Researcher: The binder covers one face of a long helix, and the loop leading into it, on a zinc-finger domain-containing protein from Streptomyces.

The target is: MTDKPSRLELLYFARRVIVQQAQTSLAQLDRWISVEKEREAARRRAEDRRPPPPEWLLERGIGAESPPALIHQGGCAMADGVRIQPISEGQARRALYEHVEACPFCNPDTALHFVPE

The starting minibinder, our first template, has 88 residues: GMLNFAALSEEEQDRAIRRYLEISRRKLSLFSQWVEAVLAGDRERAERLFEQAYEALRQQAPFVEPDRLREELDFLRAGHNRMMLMFD

Predicted starting complex, target first:
Amino acid sequence: MTDKPSRLELLYFARRVIVQQAQTSLAQLDRWISVEKEREAARRRAEDRRPPPPEWLLERGIGAESPPALIHQGGCAMADGVRIQPISEGQARRALYEHVEACPFCNPDTALHFVPE
Amino acid sequence: GMLNFAALSEEEQDRAIRRYLEISRRKLSLFSQWVEAVLAGDRERAERLFEQAYEALRQQAPFVEPDRLREELDFLRAGHNRMMLMFD
Repeated sequence: MTDKPSRLELLYFARRVIVQQAQTSLAQLDRWISVEKEREAARRRAEDRRPPPPEWLLERGIGAESPPALIHQGGCAMADGVRIQPISEGQARRALYEHVEACPFCNPDTALHFVPE
Repeated sequence: GMLNFAALSEEEQDRAIRRYLEISRRKLSLFSQWVEAVLAGDRERAERLFEQAYEALRQQAPFVEPDRLREELDFLRAGHNRMMLMFD
């Protein structure tokens, strides 16, 4: 007849069960952590490949010739619409020099350190 | 078999994580109660709690390698059968 298990044997068994289950849980969390790390890395790679947003925007007026109406900084909330054209810094400076108005909300003239005349 | 976690949407991943953690909490609670029932000499309660803990472990099948889960189930049952000799 094998000996009956003791209270000590029960506690050692409980300890082993808890350790074993904790190891399984840690392994599962490590797999989930790895998946999330790859998701973050992929998002970062996509952001790095995204073209930089234009730094300057030209807003054209209504009318047959669509004249220059306003210069904005890139990302300006007021530069939202179909008559918005990305332009270079040189084009923005030339437009301001030729008296195209600077957007009063994003102040591209201040950002370019533009002084009229 | 195992759930393909990486292929799930973010919402599905969140549900899978919550499900795993819910099962893990229930499993630990049931196993802890099983230990208490054995110490208390309550054979009938211990047997009911063991079957619930065993089923909770089985419910982790989507999250655990099949061979690993089998090893854990076998270890849990062999230990339970051993401990039930305390009532003889």

Modeller: Every structure and binding effect here is computed, and none is measured. A variant predicted to bind better becomes the new template.

Researcher: Does the variant with F31I and L85F bind more tightly than the template?

Modeller: No, less tightly, by prediction. Binder Phe31 rests against target Phe13, Ala14 and Val17, and binder Leu85 against target Pro5. The variant cannot be placed reliably, so the contacts cannot show which change is responsible.

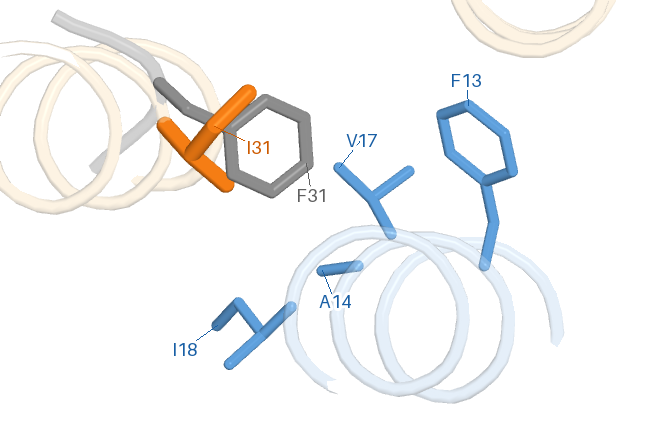
F31I beside target Phe13, Ala14, Val17 and Ile18, with the old side chain gray, the new one orange and the target's residues blue. These views use one predicted model apiece and draw its polar contacts as dashes; only those that persist from model to model count as bonds in the text.

Researcher: Is the binder improved by F63L with D88Y?

Modeller: It appears not; predicted binding hardly changes. Binder loop residue Phe63 lies against target Trp32, whereas leucine only grazes target Gln28 and Arg31. Binder Tyr88 keeps the hydrogen bond to target Lys4, which uses the binder's backbone and so need not depend on the side chain.

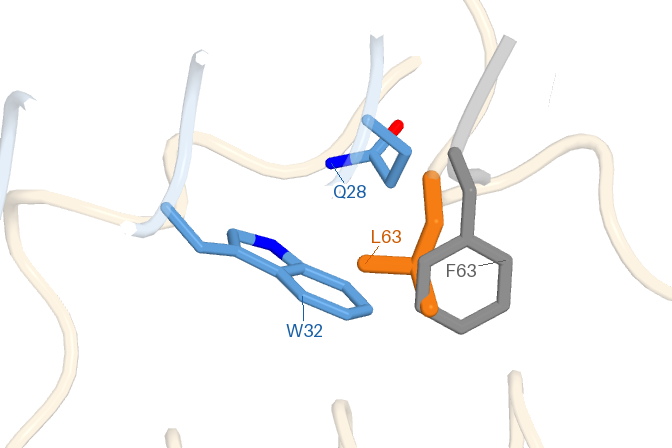
F63L near target Gln28 and Trp32.

Researcher: If the template acquires F5V and H80W, which way does binding move?

Modeller: Sharply downward in the prediction. Binder loop residue Phe5 covers target Trp32 and Val35, and binder His80 brushes target Phe13. Valine may cover too little, or tryptophan may crowd the interface, but no dependable structure settles it.

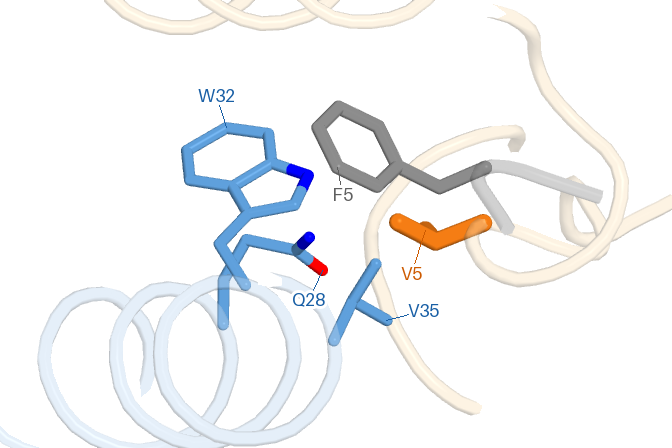
F5V near target Gln28, Trp32 and Val35.

Researcher: Would ordering F63K give me a better binder?

Modeller: Yes, a better one is predicted, and it becomes the template. Binder Lys63 gives up target Trp32 and finds no lasting partner, but binder Glu65 gains a salt bridge to target Arg31. The loop may settle more favorably, despite some contacts lost elsewhere.

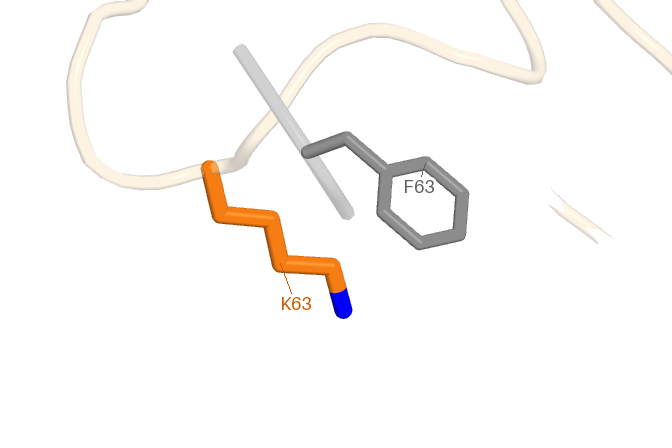
F63K, with the old binder laid onto the new pose.

Researcher: Is M83S with D88Y likely to strengthen binding?

Modeller: No, it is expected to weaken it greatly. Met83, in the binder's third helix, nestles against target Pro5, Glu9 and Leu10, while serine scarcely reaches the surface. Binder Tyr88 again keeps its backbone bond, so I suspect lost nonpolar packing, though M83S is not tried alone.

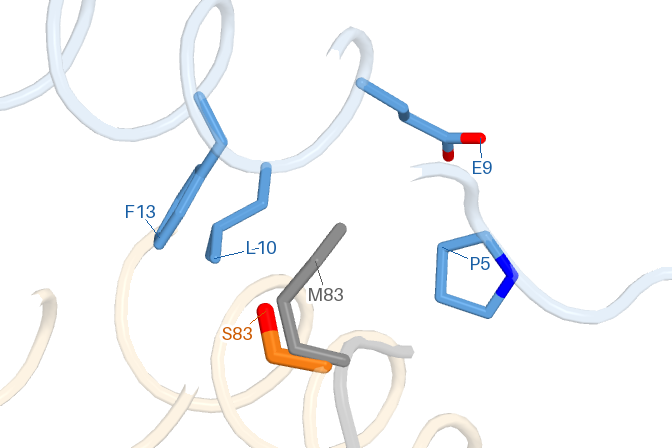
M83S beside target Pro5, Glu9, Leu10 and Phe13.

Researcher: Does the variant with F5Q and S24E bind more tightly?

Modeller: No, far less tightly, as modelled. Binder Glu24 gains a hydrogen bond to target Ser25, but binder Gln5 lets go of target Trp32 and Val35, and the salt bridge from binder Glu10 to target Arg39 disappears. This end of the interface seems to loosen.

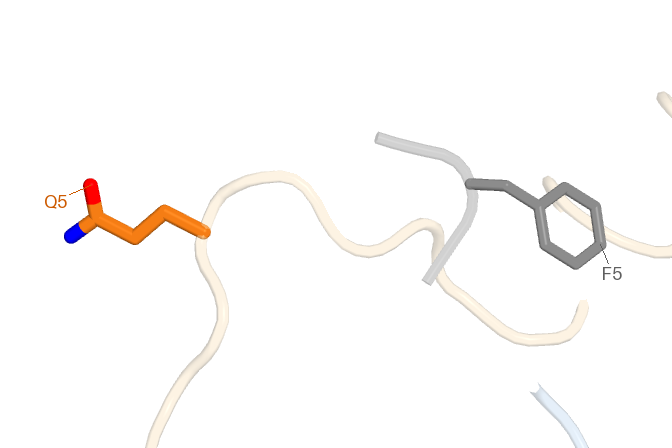
F5Q, with the old binder superimposed on the new pose.

Researcher: Is the binder improved by Y20H with R82Y?

Modeller: It appears not; computed binding worsens. Binder His20 keeps target Gln28 and Trp32 but loses Ser25. Binder Tyr82 trades a salt bridge with target Glu9 for a hydrogen bond and packing, and drops the bond to target Asp3's backbone. Either change could be costly.

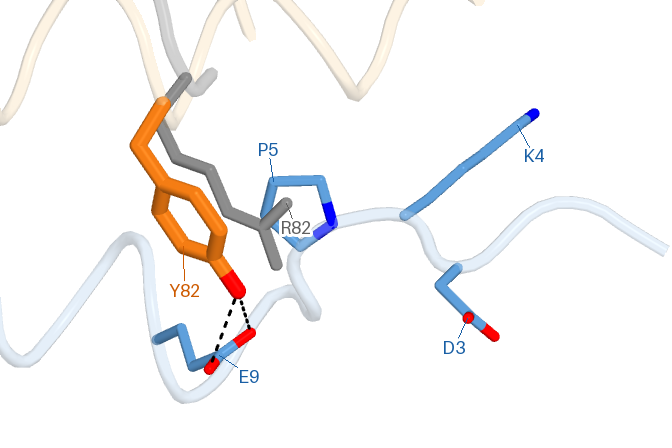
R82Y beside target Asp3, Lys4, Pro5 and Glu9.

Researcher: Which direction would binding move with I17L?

Modeller: Steeply downward, the prediction says. Ile17, in the binder's first helix, presses on target Trp32, and the variant has no trustworthy placement. Leucine is equally large and nonpolar but branches differently, so shape probably matters here.

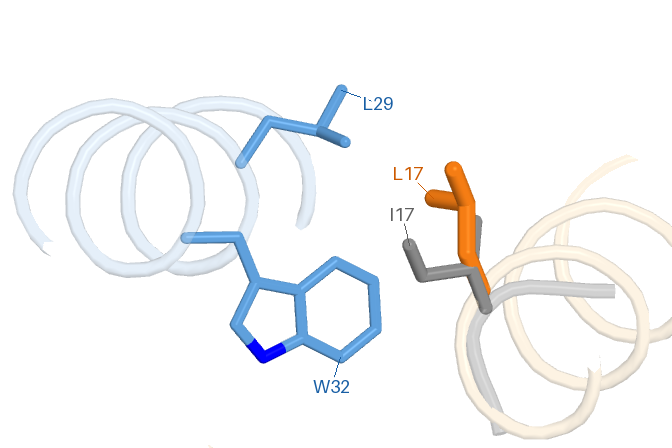
I17L near target Leu29 and Trp32.

Researcher: Would ordering L21F give me a better binder?

Modeller: No, an equivalent one is predicted. Binder Leu21 has no consistent target contact, while phenylalanine reaches target Leu29 and Trp32. The contacts do not explain why this brings no gain.

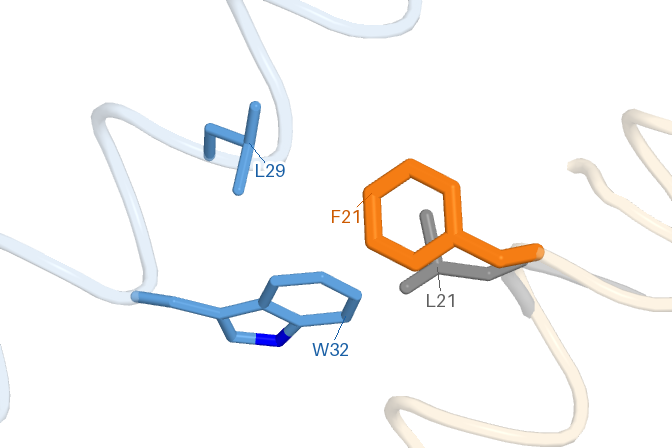
L21F beside target Leu29 and Trp32.

Researcher: Is E10F with I17E likely to strengthen binding?

Modeller: No, a large loss is expected. The pair removes binder Glu10's salt bridge to target Arg39 and puts a charge where binder Ile17 meets target Trp32. Both could hurt, but the variant's bound arrangement is uncertain.

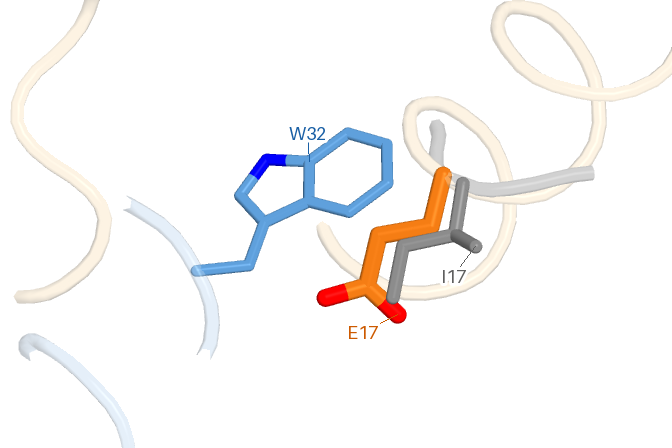
I17E near target Trp32.

Researcher: Does the I17D variant bind more tightly than the template?

Modeller: No, far less tightly, by prediction, and again it cannot be positioned reliably. Short, charged aspartate is a poor substitute against target Trp32's ring. Since leucine also fares badly, the site seems to need isoleucine's shape as well as its nonpolar character.

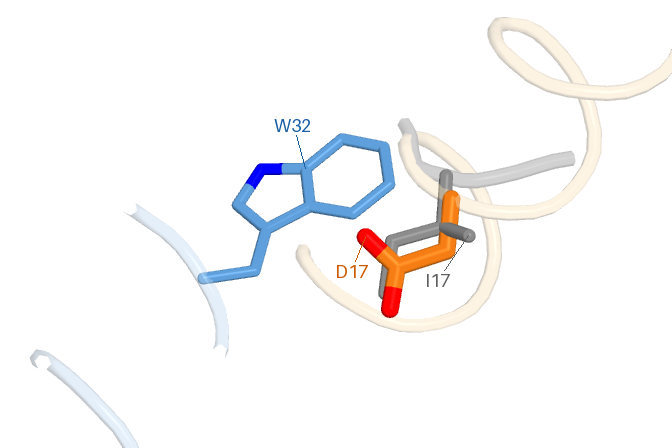
I17D near target Trp32.

Researcher: Is the binder improved by K27F?

Modeller: It appears so; predicted binding strengthens, and K27F joins F63K in the template. Lys27, in the binder's first helix, lies against target Gln21. Phenylalanine keeps that contact and adds target Val17, plausibly burying more nonpolar surface. Binder Gln60 also gains a hydrogen bond to target Gln21.

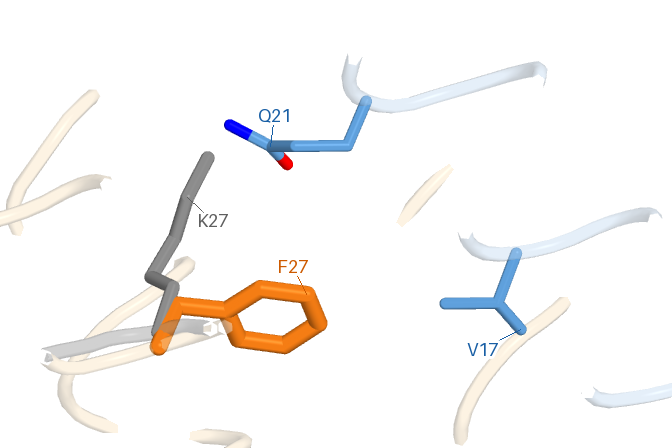
K27F beside target Val17 and Gln21.

Researcher: If the template acquires M83I, where does binding go?

Modeller: Probably nowhere; the prediction stays flat. Binder Ile83 loses target Pro5 but still sits against Glu9 and Leu10. Unlike serine, it seems to retain enough nonpolar bulk.

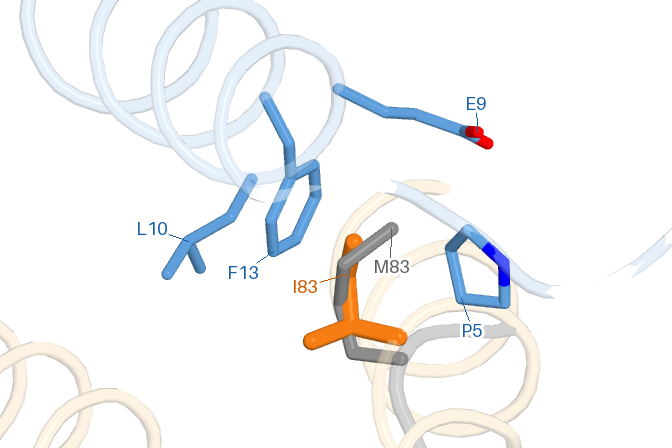
M83I beside target Pro5, Glu9, Leu10 and Phe13.

Researcher: Would ordering V35D with E72K give me a better binder?

Modeller: No, a worse one, as modelled. Binder Asp35, like valine, only skims target Leu10 and Ala14, but brings charge near that nonpolar patch. Binder Lys72 keeps the hydrogen bond to target Thr24 and adds one to Gln21. The aspartate may be the cost, though neither change is isolated.

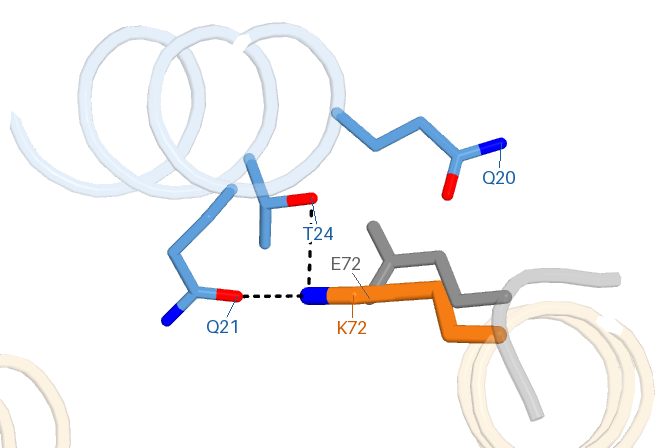
E72K beside target Gln20, Gln21 and Thr24.

Researcher: Is M86Q likely to strengthen binding?

Modeller: No, it is predicted to be neutral. Near the binder's end, glutamine leans on target Pro5 as methionine does, suggesting this edge accepts a polar side chain of similar length.

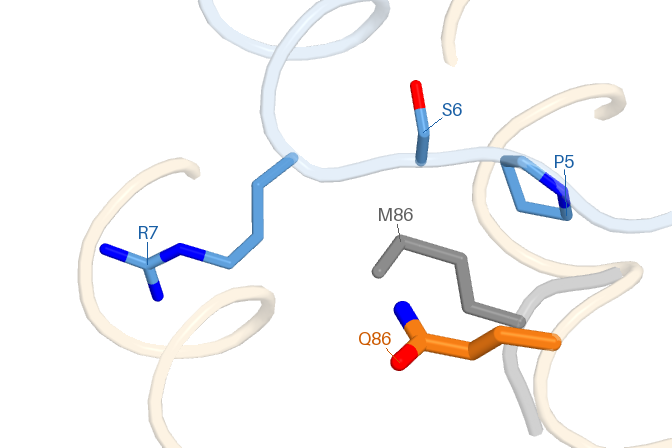
M86Q near target Pro5, Ser6 and Arg7.

Researcher: Does the E72Y variant bind more tightly?

Modeller: No, about as tightly in the prediction. Binder Tyr72 exchanges the hydrogen bond to target Thr24 for one to Gln21 and lies against target Gln20. The gains and loss may cancel.

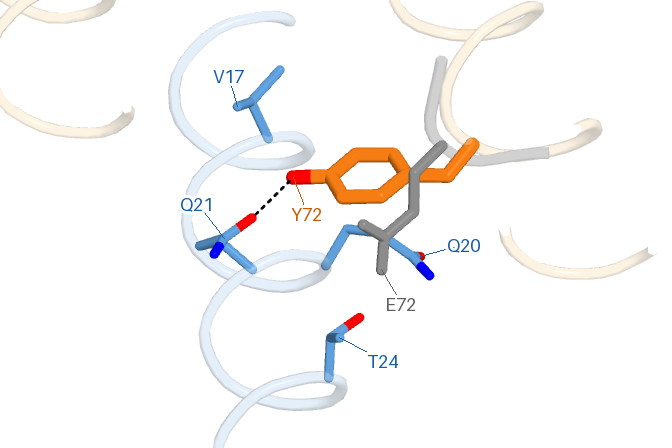
E72Y beside target Val17, Gln20, Gln21 and Thr24.

Researcher: Is the binder improved by E71Q with G79E?

Modeller: It appears not; modelled binding worsens. Binder position 71 makes no stable contact either way. Binder Glu79 presses on target Phe13, which glycine hardly reaches, while binder Phe75 and Leu76 lose target Val17. The added bulk and charge may displace the third helix.

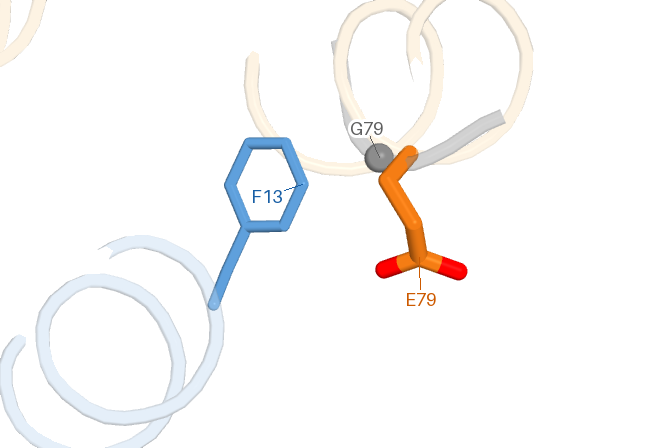
G79E beside target Phe13.

Researcher: With K63Y and E72N, which direction would binding move?

Modeller: Upward, by prediction, so both enter the template. Binder Tyr63 lightly brushes target Gln28 and Arg31, where lysine has no regular partner. Binder Asn72 keeps the bond to target Thr24 and adds packing against Gln20, while binder Tyr20 gains hydrogen bonds to target Ser25. The polar middle may fit better, but the credit cannot be divided.

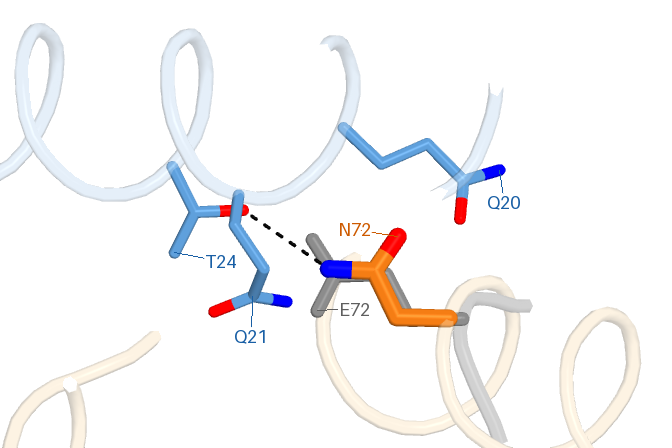
E72N beside target Gln20, Gln21 and Thr24.

Researcher: Which design is best overall?

Modeller: The one carrying K27F, F63Y and E72N relative to the start. It is predicted to bind far better, with a confidently modelled interface.

Its sequence is: GMLNFAALSEEEQDRAIRRYLEISRRFLSLFSQWVEAVLAGDRERAERLFEQAYEALRQQAPYVEPDRLRENLDFLRAGHNRMMLMFD

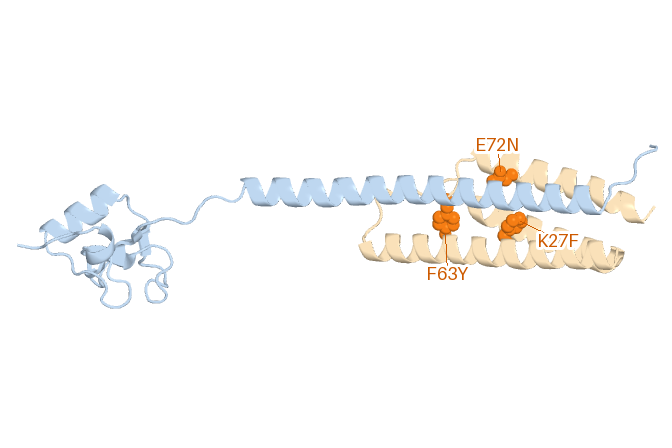
The final complex, with the target pale blue, the binder pale orange and side chains that differ from the start as orange spheres.

Researcher: What does this target want from a binder?

Modeller: The predictions favor nonpolar cover over two patches. Target Trp32 and Val35 take an aromatic ring at binder position 5, with isoleucine at 17 against the tryptophan. Target Leu10, Phe13 and Val17 take the binder's aromatic Phe27, Phe31, Trp34 and Phe75, plus methionine or isoleucine at 83.

Between the patches, they favor hydrogen bonding from binder Tyr20, Gln60 and Asn72 to target Ser25, Gln21 and Thr24, respectively. Around the edges, binder Glu10, Glu65 and Arg82 pair with the opposite charges of target Arg39, Arg31 and Glu9.

They argue against replacing binder Ile17, even with leucine. With less certainty, because the changes come in pairs, they disfavor shrinking binder positions 5, 31 or 83 and placing acidic side chains at 35 or 79. Extra contact alone, as with L21F, need not improve predicted binding.